The target was a PKD domain-containing protein from an unclassified Vibrio, possibly a single domain of it: WDFGDGTTSPQTQPTHQYGSEGQYTVSLTVTDNDGLTATATHNVTVSATGGSSTLPQDCAVQSKVSGGRLNAGEPVCLSNQQTIWLSVPAVNEHANIAISTGNGTGDLKIEYSNLGWPDGSNLHGWSDNAGNKECITVSNQANYWGYIKVSGSFENAAIVVDFDAEACRE

The starting minibinder was: SIYFDKDGNLVLITKTEKELRDTGMALQKYLRKKGISVSEQKVISNTTVKFIFDRDVRSKLKNL

Here is the predicted structure of the unmutated complex.
Amino acid sequence: WDFGDGTTSPQTQPTHQYGSEGQYTVSLTVTDNDGLTATATHNVTVSATGGSSTLPQDCAVQSKVSGGRLNAGEPVCLSNQQTIWLSVPAVNEHANIAISTGNGTGDLKIEYSNLGWPDGSNLHGWSDNAGNKECITVSNQANYWGYIKVSGSFENAAIVVDFDAEACRE
Amino acid sequence: SIYFDKDGNLVLITKTEKELRDTGMALQKYLRKKGISVSEQKVISNTTVKFIFDRDVRSKLKNL
């Protein structure tokens, strides 16, 4: 946890959960297309730490999926450079659904809906950062099925869905 | 409304689900254009989302 003192976490574990929880002052001004400007200066508290499990880093040599049903808690490797449609059962039986992607190379986007296959107008979550690392969590979903669209130009990327998670996987 | 909470997360609250989606997507696109990745998008309700950032992003946020 503390890196200031020659104390090193065990080398074989992911030690970059070095979110020293603490307070930081951050200032951001955002102007939207309506001309509305928001300026906030706040202390940042960095919360620890997703789960200890990570996404598979060896998707180059693993079987890949191009669609279908995901089992929560079971990471899968994604087929390269194509739109992939995934479904998740039992979403309304849990407090939240967490969707994590990462690894590989490229640029990946995820979209999520609890109403049906994502079509842009029915989204309950989305994430489109540069690269393949995306993370959304969505609380209190009313319907049994969750629907995920993965798109972009990516290779050897992985995805996992977790229920009742405080954070996404790395 | 849009503000930073005590933890430094960027919070967006809207009147409608459509407004949340449209404004939230535009906000993430703006942040991406500025080289800022969102570590987690936490959708709390159909009208509330938090954008959570990695600690390293703080210096970039100061320059916006």

Nothing here was measured in an experiment; all structures and binding effects were computed predictions.

The first design combined p.Leu27Val, p.Gln28Asp and p.Arg55Leu. Gln28, on the binder's first helix, had hydrogen-bonded to target Trp126, Ser127 and Asn129, while Leu27 and Arg55 had no lasting contact. Edited this way, the binder was predicted to bind far less strongly, and it could not be placed reliably. Asp28 may have been repelled by target Asp128, though no edit was isolated.

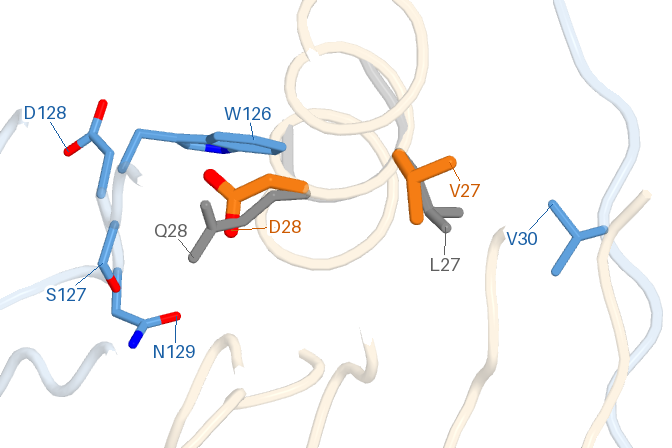
Edits p.Gln28Asp and p.Leu27Val are overlaid on the earlier pose, with old side chains gray, new ones orange, and target residues, including Trp126 to Asn129, blue. The close-ups each come from a single predicted structure, whose polar contacts are dashed; the text goes by what most predictions agree on, which may be fewer bonds.

Next came p.Asp5Asn, p.Gly24Ala and p.Arg32Asp. Binder Asp5 had no regular partner, and Gly24 had grazed target Trp126. Arg32, further along the helix, had formed salt bridges with target Asp107 and Asp128 and hydrogen bonds to the backbone of Asp128 and Asn129. Under these edits, the predicted interface became far weaker, with no dependable pose. An acid facing two acids was a plausible contributor.

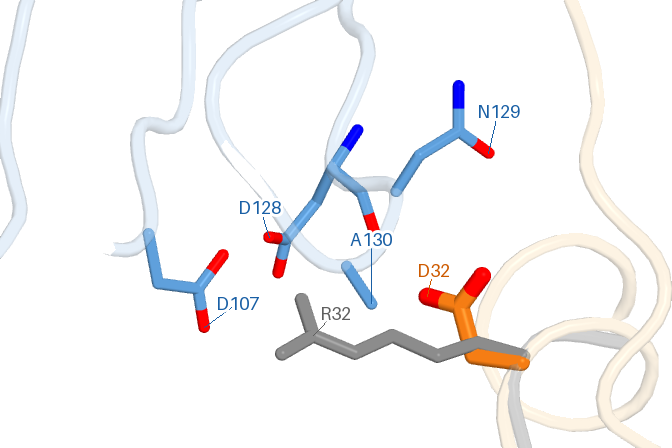
Edit p.Arg32Asp is overlaid on the earlier pose beside target Asp107 and Asp128.

The single edit p.Arg32Phe exchanged that salt-bridging arginine for an aromatic ring. This binder was predicted to fall far short of the working design, still the starting sequence. No clear pose emerged, probably because phenylalanine offered the acidic loops neither charge nor side-chain hydrogen bonds.

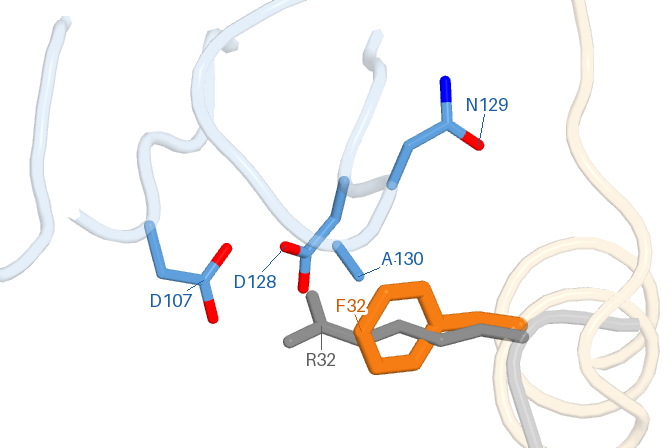
Edit p.Arg32Phe is overlaid on the earlier pose near target Asp107 and Asp128.

What about p.Arg32Lys, which set a different positive group against the same aspartates? Introducing it brought a decline in predicted binding. Lys32 kept both salt bridges but lost the hydrogen bonds to the target backbone, and the binder shifted. Charge alone apparently fell short of what arginine's branched, donor-rich tip supplied.

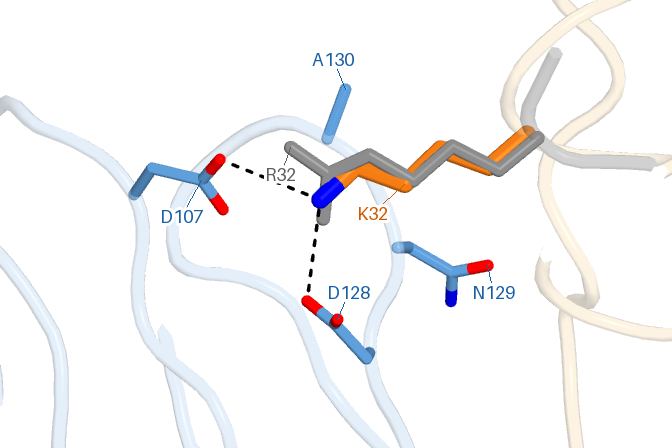
Edit p.Arg32Lys appears with target Asp107, Asp128, Asn129 and Ala130.

Another design joined p.Arg21Asn, p.Gly24Asp and p.Arg32Tyr along the helix. Binder Arg21 had hydrogen-bonded to the backbone of target Gly120 and Ser121 and rested against Leu123; Gly24 had bordered target Trp126, and Arg32 had held the aspartates. With these edits, the binder was expected to bind much less strongly, and its placement was uncertain. Losing both arginines was a likely cause, though Asp24 could also have contributed.

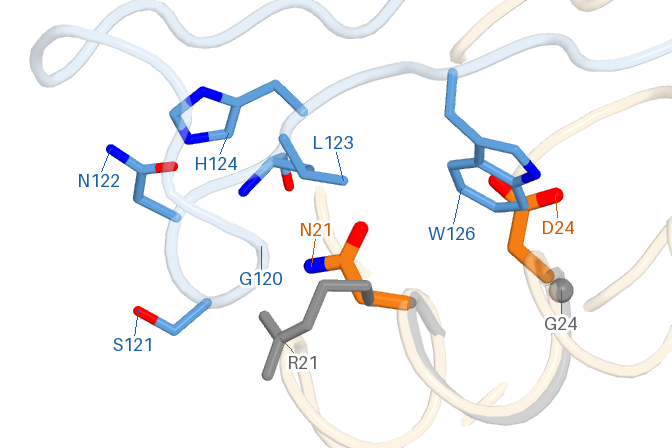
Edits p.Arg21Asn and p.Gly24Asp are overlaid on the earlier pose near target Gly120, Ser121, Leu123 and Trp126.

Then p.Leu64Ala shortened the binder's C-terminal residue, which had no persistent target contact. Under this edit, the modelled interface became weaker. Ala64 found no partner either, but the pose moved and binder Ser37 lost touch with target Asn129. Local contacts did not explain why.

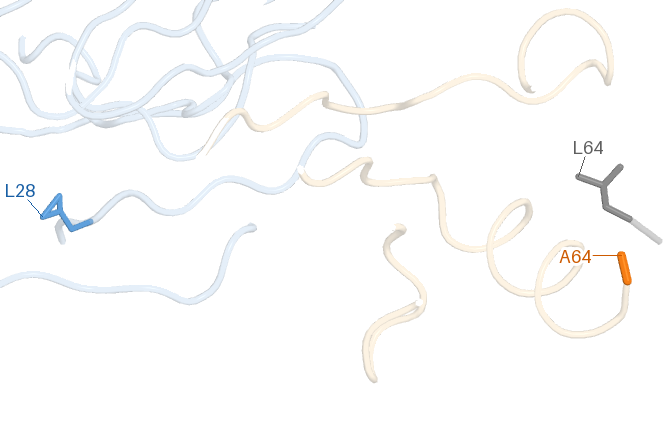
Edit p.Leu64Ala appears with target Leu28.

Back on the helix, p.Arg32Val put a small branched side chain where arginine had reached target Asp107 and Asp128. The resulting binder greatly underperformed the working design in the prediction and had no trustworthy pose. Short, nonpolar valine presumably could not replace the polar bonds.

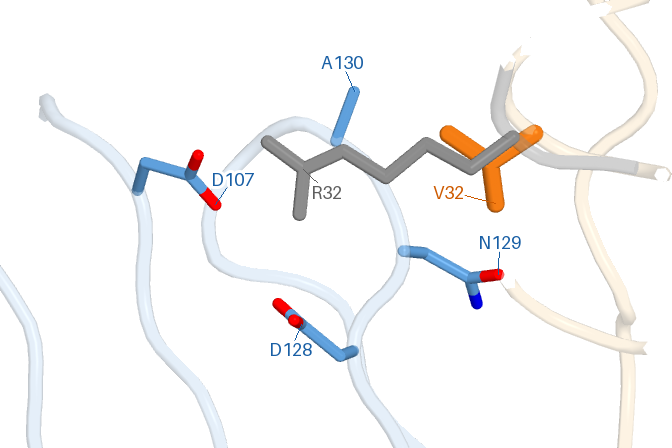
Edit p.Arg32Val appears with target Asp107, Asp128, Asn129 and Ala130.

With p.Arg21Tyr, the change fell on the arginine that had bonded to the backbone of target Gly120 and Ser121. Introducing tyrosine gave a steep decline in computed binding. The pose was unresolved; a rigid ring perhaps could not mimic arginine's flexible reach toward that loop.

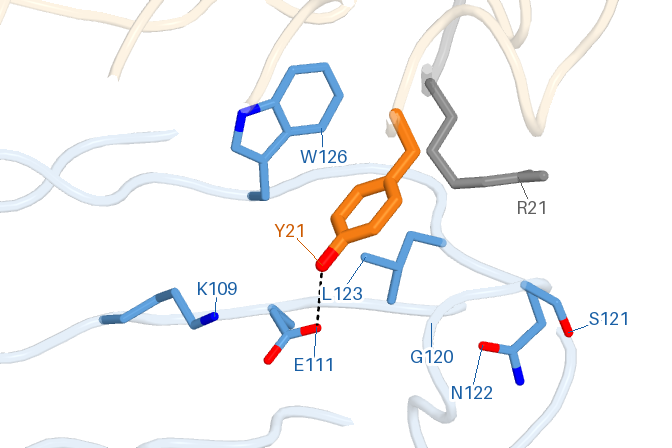
Edit p.Arg21Tyr is shown among target residues including Gly120, Ser121, Leu123 and Trp126.

The following design carried p.Leu31Phe, p.Ser37Asp and p.Gln41Asn. In the binder, helical Leu31 had no stable target contact, and loop residue Ser37 had leaned on target Asn129. Gln41, on the third strand, had paired its backbone with target Cys135 and Thr137, bonded to the Trp126 backbone, and lain against Trp126 and Ile136. So edited, the binder was predicted to bind more strongly, and it became the working design.

Asn41 kept those hydrogen bonds without the packing, Asp37 still met target Asn129, and Phe31 stayed out of contact. The pose shifted, costing binder Gln28 its bond to target Ser127 and Arg32 its bond to the target's Asp128 backbone. The contacts did not explain the gain, and all three edits went forward together.

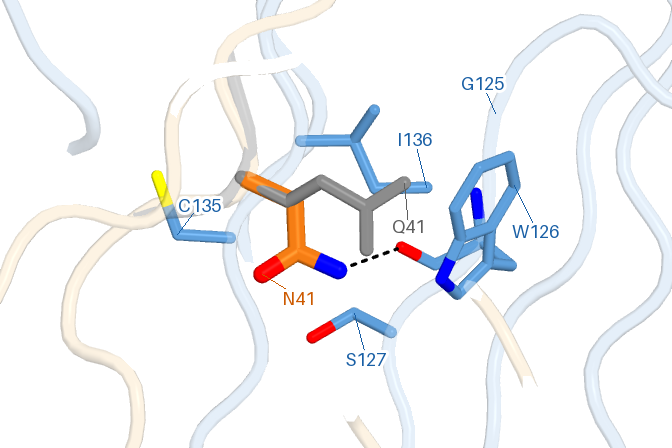
Edit p.Gln41Asn is shown near target Trp126, Cys135 and Ile136.

On that background came p.Arg32Glu, p.Ile44Val and p.Asn46Gln. Binder Arg32 had still bridged the aspartates, while Ile44 and Asn46 had only brushed target Ser139 and His124, respectively. Under these edits, the computed interface became much weaker, without a credible pose. Charge reversal was the natural suspect, although it was not tested alone.

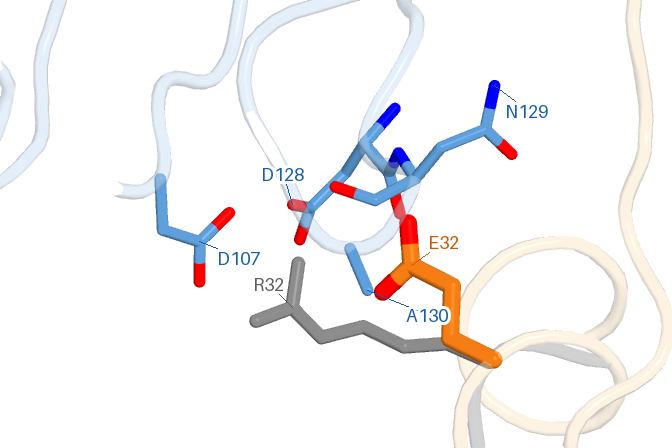
Edit p.Arg32Glu is overlaid on the earlier pose beside target Asp107 and Asp128.

Next, p.Asn41Thr altered the strand residue bonded to the backbones of target Trp126, Cys135 and Thr137. This binder was predicted to roughly match the working design, which kept Asn41. Threonine preserved those bonds as the pose shifted, trading contacts at target Asn129 for others at Trp126 and Asp128. Either small polar residue seemed acceptable.

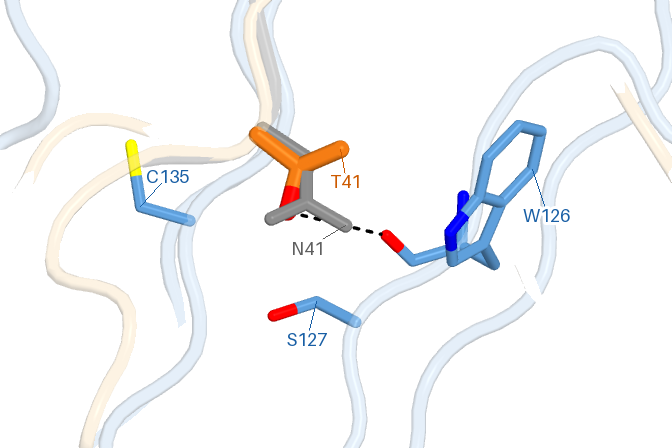
Edit p.Asn41Thr appears near target Trp126, Ser127 and Cys135, with the old binder overlaid on the new pose.

The edit p.Asn41Thr then returned alongside p.Leu20Asn and p.Val43Met. Binder Leu20 had skimmed target Trp126; Val43, on the same strand as Asn41, had paired with the backbone of target Thr137 and Ser139 and nestled against Val138. Introducing the trio lowered predicted binding. Met43 additionally touched target Gly125, Trp126 and Ile136, Asn20 remained peripheral, and Thr41 lacked the bond to target Trp126. Methionine may have crowded its neighbour, but its effect was not isolated.

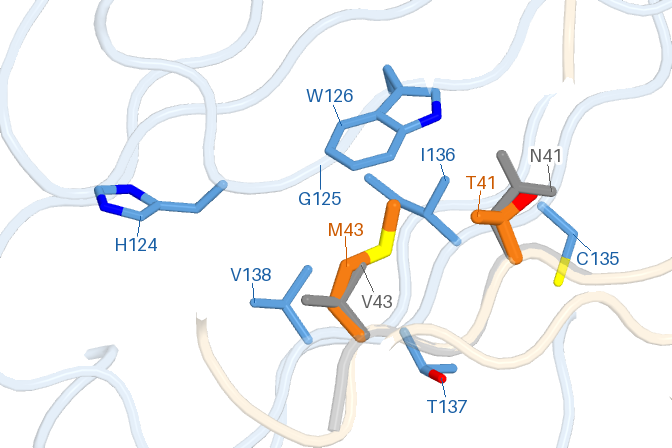
Edits p.Val43Met and p.Asn41Thr are shown near target Gly125, Trp126 and Cys135 to Val138.

In the helix, p.Met25Arg replaced a methionine lying against target Trp126. With this edit, the binder was expected to bind about as strongly, and Met25 stayed. In a shifted pose, Arg25 touched target Leu123 and Trp126 but approached the positive Lys109, so added packing and repulsion may have cancelled.

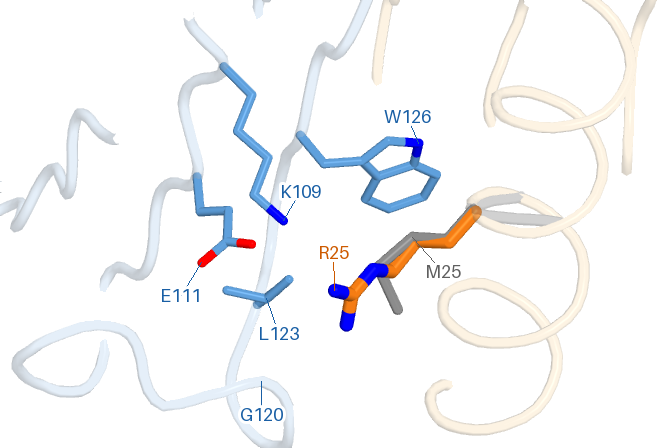
Edit p.Met25Arg is shown near target Lys109, Leu123 and Trp126.

On the binder's first strand, p.Ile2Lys changed a residue with no sustained target contact. Under this edit, the predicted interface became stronger, and Lys2 joined the working design. Lysine did not engage the target either. Elsewhere, binder Gly24 gained a backbone hydrogen bond to target Trp126 and Gln28 settled against that residue, while Arg32 lost its packing with target Asn129. The benefit was presumably indirect.

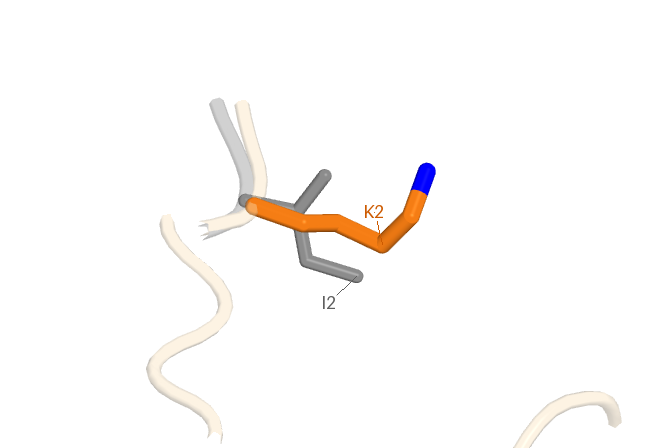
Edit p.Ile2Lys is shown with no target residue close enough to draw.

Then p.Glu40Asp shortened a third-strand side chain that had lain against target Cys135 and Thr137 and hydrogen-bonded to Thr137. This binder was predicted to trail the working design by a wide margin, and no reliable pose was found. With charge unchanged, the likely problem was shorter reach or aspartate's poorer fit to strands.

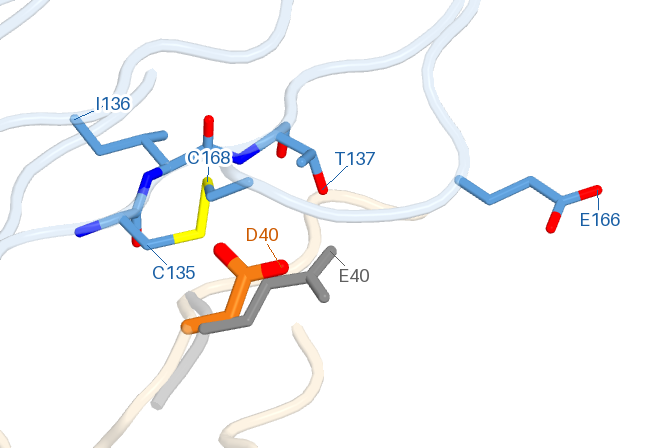
Edit p.Glu40Asp is overlaid on the earlier pose near target Cys135, Thr137 and Glu166.

Further along, p.Val43Ser put a hydroxyl where valine had met target Val138. Introducing it produced a drop in modelled binding. Ser43 retained that contact and the strand pairing and added a bond to the target's His124 backbone, but binder Gly24 lost its bond to target Trp126. Valine's nonpolar bulk and strand preference were probably worth more than the new bond.

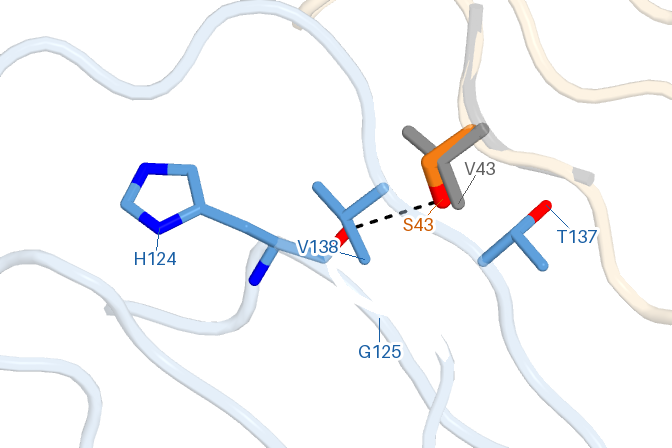
Edit p.Val43Ser appears with target His124, Gly125, Thr137 and Val138.

The edit p.Arg32Gln placed a neutral amide where arginine had held target Asp107, Asp128 and the Asn129 backbone. Edited thus, the binder was predicted to bind less strongly. Gln32 hydrogen-bonded only to target Asp128, through its side chain and backbone, which apparently could not make up for the salt bridges.

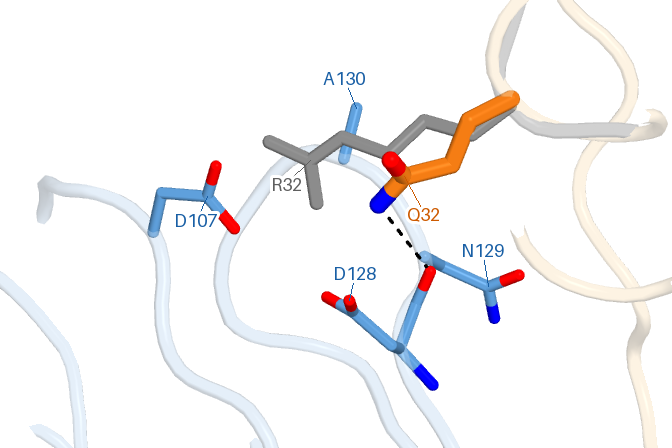
Edit p.Arg32Gln appears with target Asp107, Asp128, Asn129 and Ala130.

With p.Glu40Tyr, a ring replaced the glutamate that had touched target Cys135 and bonded to Thr137. Under this edit, the computed interface became far weaker. Tyr40 still touched both but bonded to the target's Glu166 backbone instead. The helix contacts rearranged too, with binder Gly24 losing its bond to target Trp126. As with aspartate, disturbing glutamate's fit to target Thr137 may have been costly.

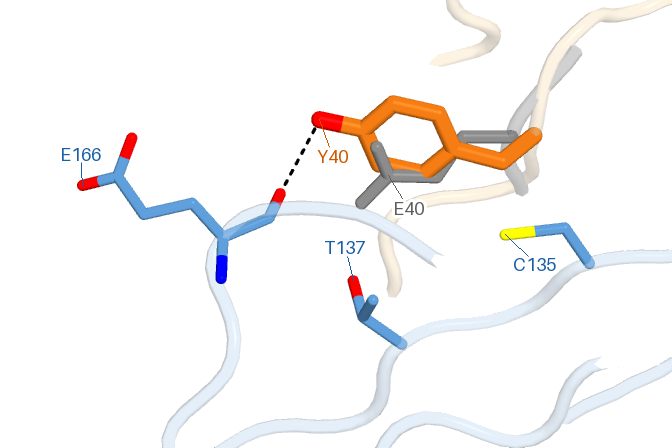
Edit p.Glu40Tyr appears with target Cys135, Thr137 and Glu166.

The best design overall carried p.Ile2Lys, p.Leu31Phe, p.Ser37Asp and p.Gln41Asn. It had a confidently modelled interface and was predicted to bind far better than the start. Its sequence was: SKYFDKDGNLVLITKTEKELRDTGMALQKYFRKKGIDVSENKVISNTTVKFIFDRDVRSKLKNL

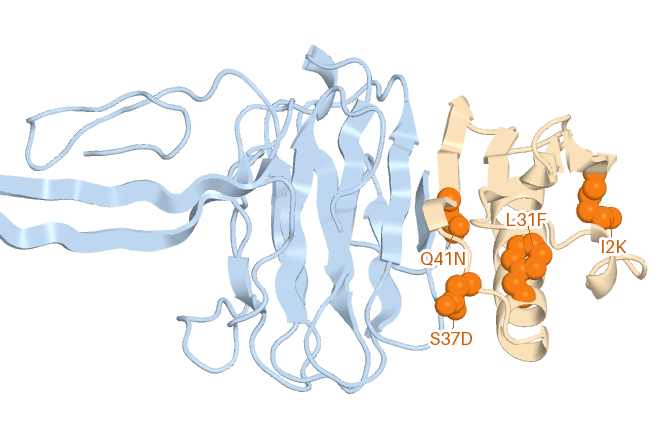
The whole complex shows the target in pale blue, the binder in pale orange, and side chains changed from the start as orange spheres.

So what did this target want? The predictions favored a helix anchored by two arginines: Arg21 against the target loop around Ser121, and Arg32 offering both charge and hydrogen bonds to target Asp107, Asp128 and Asn129. Between them, binder Gly24, Met25 and Gln28 covered target Trp126, with arginine tolerated at position 25. They also favored a binder strand paired with target Cys135 to Ser139, carrying glutamate at 40, a small polar residue at 41 and compact, nonpolar valine at 43.

The predictions went against every replacement tried for binder Arg21, Arg32, Glu40 or Val43, even those that preserved charge or added contacts. Away from the interface, they favored lysine at binder position 2 and disfavored trimming Leu64 to alanine.